# Tuning a minibinder against a cupin domain

The binder covers a patch of β-strands and neighbouring loops on a cupin type-1 domain-containing protein from an Acidobacteriota bacterium. This surface mixes nonpolar side chains with charged ones, and the 81-residue, three-helix binder meets it mainly through helix 1.

Target sequence: MHISVSHVSGILTLLTVGVMAFAQGTNSEKAGATVQTSGSGGVKYYSKDDLAASFAKGGTLVTETNYKVMTAHRTESGNVEVHRSYTDVFYIVQGSTNIVTGGKVIGEKATNPDEPRGDSIEGGETRKLSAGDAIVISAGVPHWMKDVEGTLLYFVVKVKNP

Starting binder: SESRLDREIRALIEQVSDILYPLYHSDPSPEMKVLIKELESIHKNLNAVLASTASEAERRAAFEEYARQLIATAAKVEALQ

All structures and binding outcomes here are predictions from a modelled interface, not measurements. Each variant is built on, and compared with, the best design so far, called the template.

## E78G

Say we engineer E78G into the binder: is the prediction a gain, a loss or no real change? No real change. Glycine in helix 3 gives up a hydrogen bond to target S9, and the shifted pose takes binder K44 off target T111. Neither contact seems essential here, and the starting design remains the template.

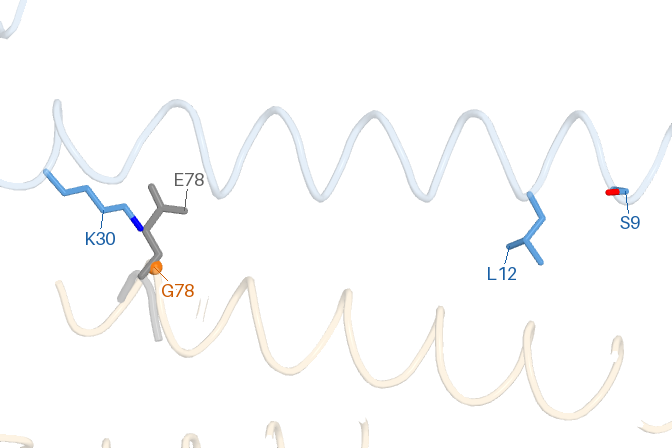
E78G near target S9, L12 and K30, with the old side chain gray, the new residue orange and target residues blue. These views use one predicted model apiece and draw its polar contacts as dashes; the text follows the consensus of the predictions, so the two can differ.

## P22R/D27S

Should P22R/D27S be a priority? No, predicted binding falls sharply. In the template, P22 rests against target G59 and M70, while loop residue D27 hydrogen-bonds to target T75 and the backbone of E76. The variant cannot be placed reliably. Arginine may be too bulky or serine too short, but their effects cannot be separated.

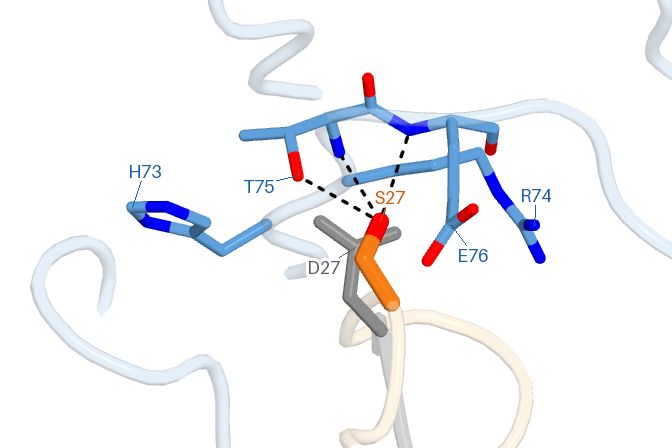
D27S beside target H73, R74, T75 and E76.

## A74L

Is A74L worth synthesizing? No, it is predicted to bind worse. Binder A74, in helix 3, has no lasting contact with the target, yet leucine leaves the pose uncertain. The contacts do not explain why.

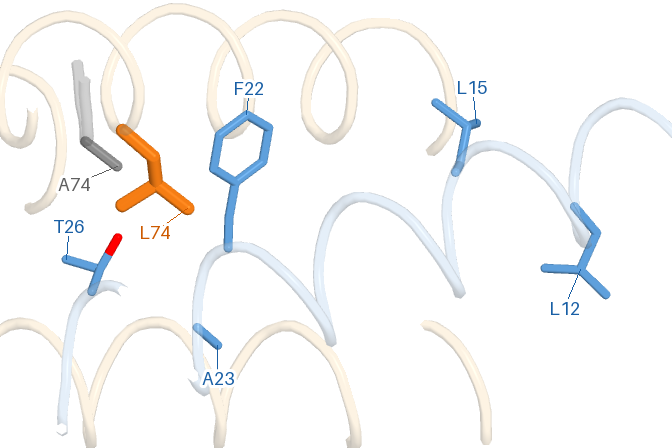
A74L near target L12, L15 and F22.

## D18N/A67E

Should D18N/A67E be considered a downgrade? No, it is a predicted upgrade and becomes the template. In helix 1, N18 trades a salt bridge to target K68 for a hydrogen bond. In helix 3, where alanine makes no steady contact, E67 lies against target H7 and V8 and hydrogen-bonds to the V8 backbone. The pose shifts, bringing binder Q15 onto target L12 and binder F63 onto target V8. Either mutation, or both, could be responsible.

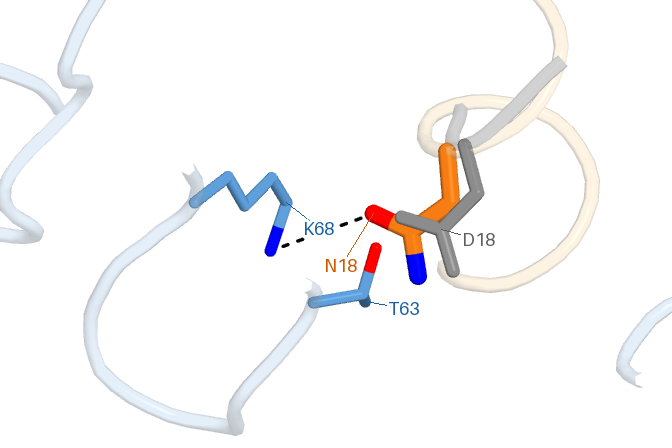
D18N beside target T63 and K68.

## Y24W

Is Y24W expected to make a weaker binder? The prediction is a stronger one, and W24 joins the template. Like tyrosine, this helix 1 tryptophan leans on target R117 and makes a backbone hydrogen bond to target R74. Its broader ring may suit arginine's flat charged group better.

The accompanying shift may also help: binder E14 gains a hydrogen bond to target Y86, and binder K44 a backbone one to target T111. Other contacts go, including that of binder F63 with target V8.

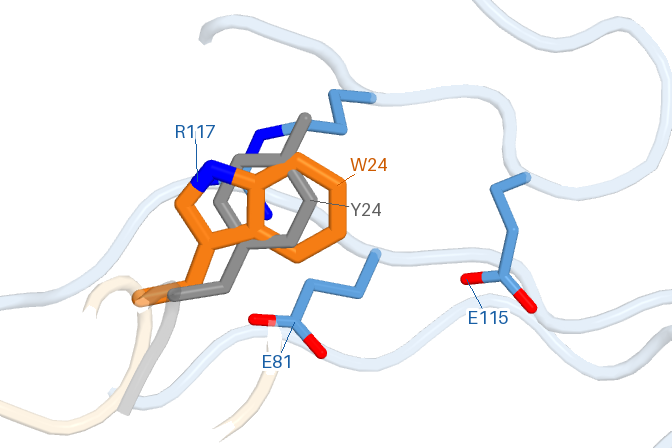
Y24W with target E81, E115 and R117.

## P22G/A61E

Does P22G/A61E enhance predicted affinity? No, it greatly diminishes it, and no dependable pose emerges. Binder A61 has no steady target contact, which points suspicion at P22G. Glycine removes the ring that meets target G59 and M70 and may loosen helix 1, though A61E could contribute.

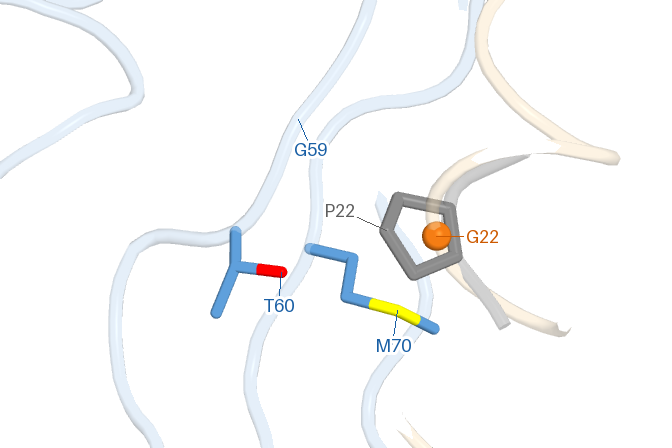
P22G, laid onto the earlier design's pose, near target G59, T60 and M70.

## E14Q/K44N

Suppose we introduce E14Q/K44N: gain, loss or no real change? A large predicted loss, with the pose in doubt. Binder E14 forms a salt bridge with target K68 and a hydrogen bond with target Y86, while K44 in helix 2 holds target T111. Neutral glutamine cannot keep the salt bridge, and the shorter asparagine may pack less well. Either could matter.

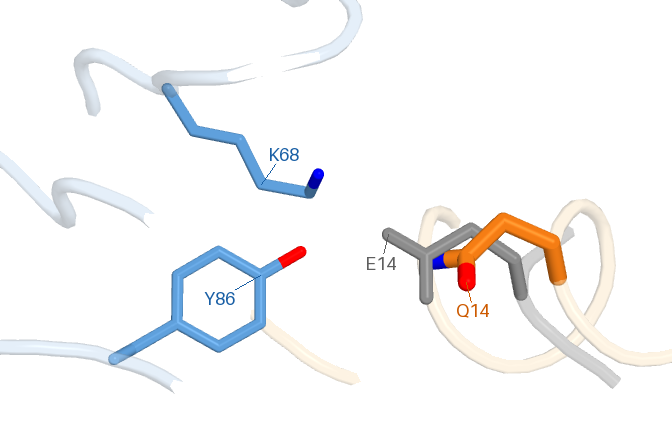
E14Q beside target K68 and Y86.

## E64I

Should E64I move up the list of binders to make? There is no particular reason, as predicted binding is about the same. E64 in helix 3 only grazes target V5, and isoleucine finds no steady partner. The template keeps E64.

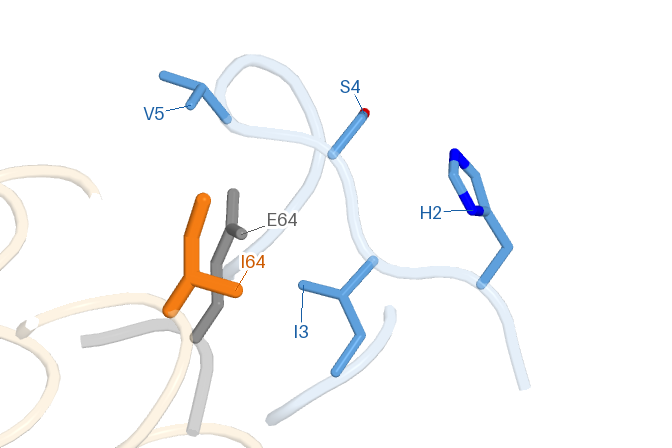
E64I near target H2, I3, S4 and V5.

## L12I/I13E

Is L12I/I13E worth making? No, it is expected to bind far worse. In helix 1, I12 newly brushes target L12, and E13 turns a faint contact with target N112 into a hydrogen bond. However, the pose moves, and binder E14, K44 and Q81 lose their hydrogen bonds to target Y86, T111 and K57, respectively. Reshaping one nonpolar side chain and charging another may disturb the binder's own packing.

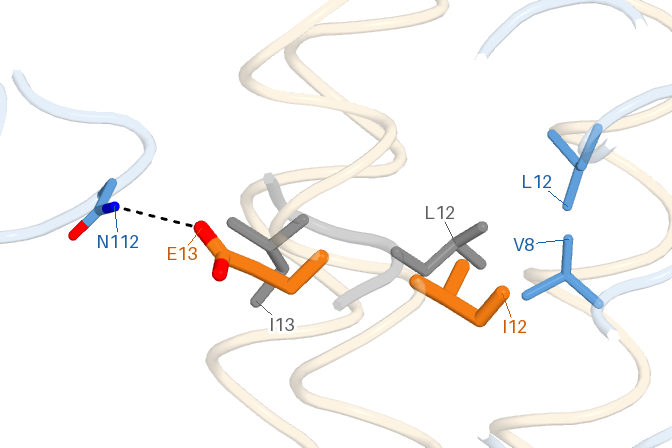
Binder mutations L12I/I13E with target V8, L12 and N112.

## E14R

Does E14R count as a downgrade from the template? Yes, a steep one by prediction, with no reliable pose. A positive charge replaces the negative one that pairs with target K68 beside Y86, so repulsion is plausible. Together with E14Q/K44N, this suggests that the acid itself matters.

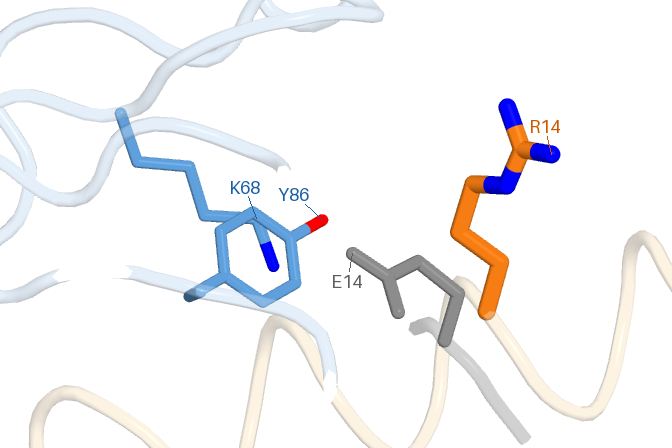
E14R beside target K68 and Y86.

## H43Q

Might H43Q weaken modelled binding? It strengthens it, in fact, and Q43 enters the template. Histidine in helix 2 touches target T111 and N112, whereas glutamine keeps only N112. The shifted pose also drops backbone hydrogen bonds from binder K44 to target T111 and from binder Q81 to target K57. These contacts do not account for the gain.

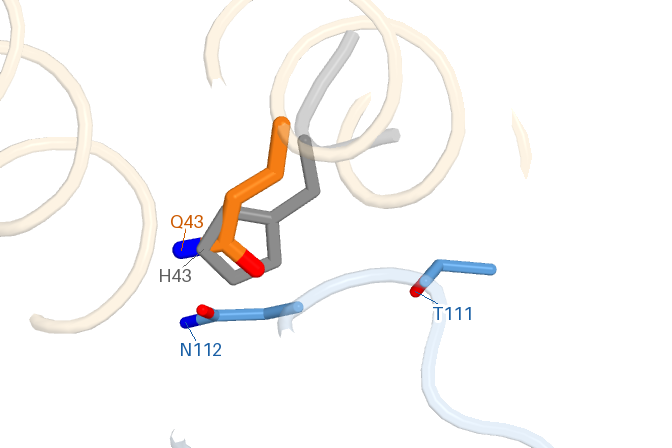
H43Q next to target T111 and N112.

## P22V

Does P22V show higher computed affinity than the template? No, lower. Valine still meets target G59 and M70, but the binder shifts. Its Y21 leaves target K68 and E115 for H83, and new contacts with target N112 apparently do not compensate. Proline's shape may set how helix 1 lies, which would also fit the variants carrying arginine and glycine.

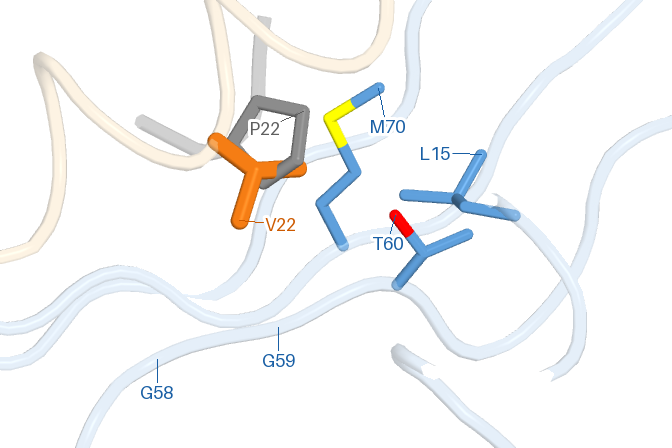
P22V near target G59, T60 and M70.

## E67A

If we apply E67A, does predicted binding rise, fall or hold? It holds, and the template keeps E67. By now this helix 3 residue has no steady target contact, and neither does alanine. E67 looks dispensable in the present pose, though it may have helped when it arrived with N18.

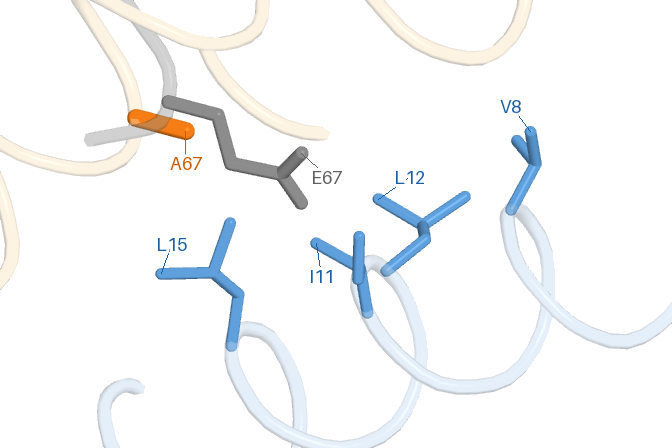
E67A near target V8, I11, L12 and L15.

## L70I

Does L70I deserve priority? Not especially, since computed binding is comparable. Leucine in helix 3 has no lasting target contact, and isoleucine merely skims target L15 as the pose shifts. The template is unchanged.

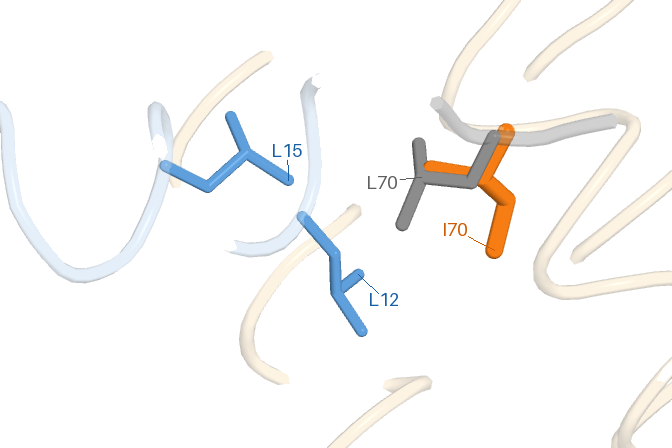
L70I near target L12 and L15.

## E64D

Would E64D repay synthesis? Probably not, as predicted binding looks unchanged. Neither acid engages the target steadily, so shortening the side chain seems to matter little, much like the earlier switch to isoleucine. Binder E64 stays.

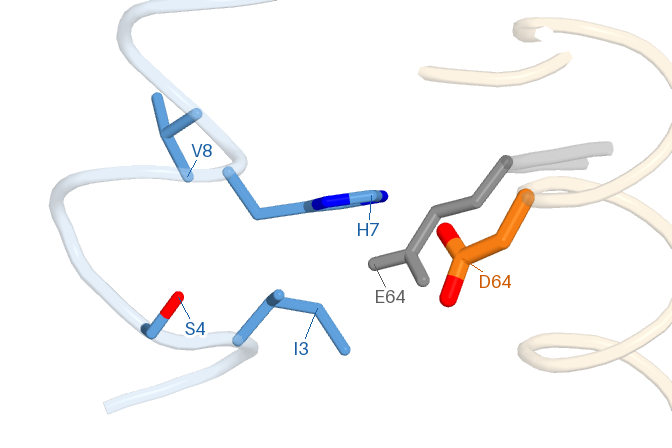
E64D near target I3, S4, H7 and V8.

## Y21I/E78W

Is Y21I/E78W a step down from the template? Yes, a large predicted one. In helix 1, isoleucine retains target M70 and K158 but loses tyrosine's contacts with target K68 and E115, including the hydrogen bond to E115. In helix 3, W78 newly reaches target F22, T26 and K30. The pose shifts, parting binder P22, K44 and N47 from target G59, T111 and P113, respectively. Losing the tyrosine is a plausible cause, but tryptophan may also pull the binder out of position.

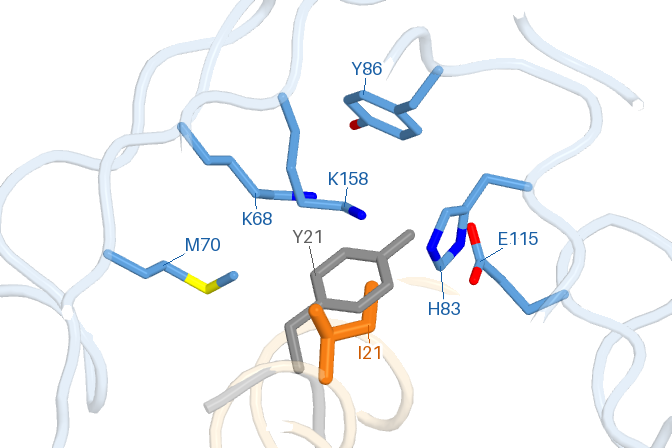
Y21I among target K68, M70, E115 and K158.

## E40K/Q81H

Would E40K/Q81H give a weaker binder in the model? Yes, it is predicted to be much weaker. E40 in helix 2 lightly touches target T111 and R117, and lysine keeps only the T111 contact. Terminal H81 builds a faint contact with target K57 into packing and hydrogen bonding, and also bonds to the backbone of target G58. These added contacts do not explain the loss. Repulsion between binder K40 and target R117 might, but E40K is not tested alone.

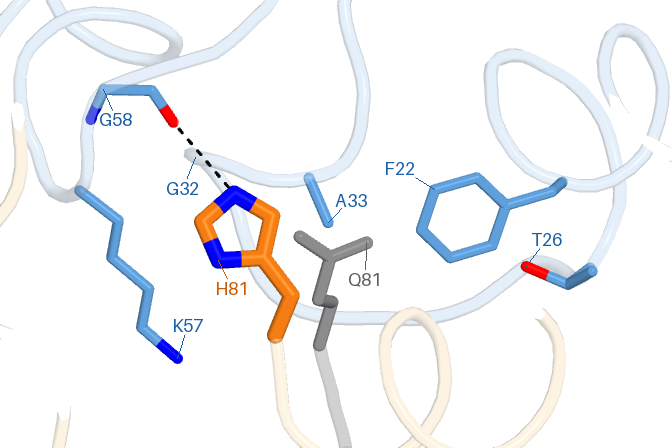
Q81H near target F22, T26, K57 and G58.

## What this target wants

The best design carries D18N/Y24W/H43Q/A67E. It is predicted to bind far better than the starting design, with a confidently modelled interface.

Final binder: SESRLDREIRALIEQVSNILYPLWHSDPSPEMKVLIKELESIQKNLNAVLASTASEAERRAAFEEYERQLIATAAKVEALQ

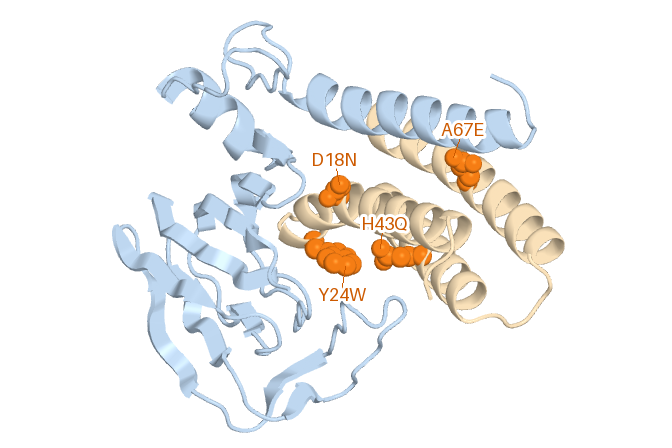
The final complex, with the target pale blue, the binder pale orange and side chains that differ from the start as orange spheres.

The predictions favor an interface carried by helix 1 and the following loop. They favor an acid at binder position 14 for target K68 and Y86, with neutral N18 alongside. Tyrosine at binder position 21 offers a ring for target M70 and a hydrogen bond for target E115. Proline at 22 suits target G59 and M70, and tryptophan at 24 suits target R117.

Binder H25 nestles against target A72, F90, Y154 and V156, and binder D27 hydrogen-bonds to target T75, though neither is tested by itself. In helix 2, glutamine is preferred to histidine at 43, and binder K44 and N47 help cover the target loop from T111 to P113.

Helix 3 tolerates the single mutations tried at 64, 67, 70 and 78, but not leucine at 74. The predictions argue against replacing P22 or putting a positive charge at 14 and, less certainly, against shrinking Y21, charging position 13 or placing lysine at 40. Above all, they favor preserving the fit of helix 1 over collecting extra contacts at the edges.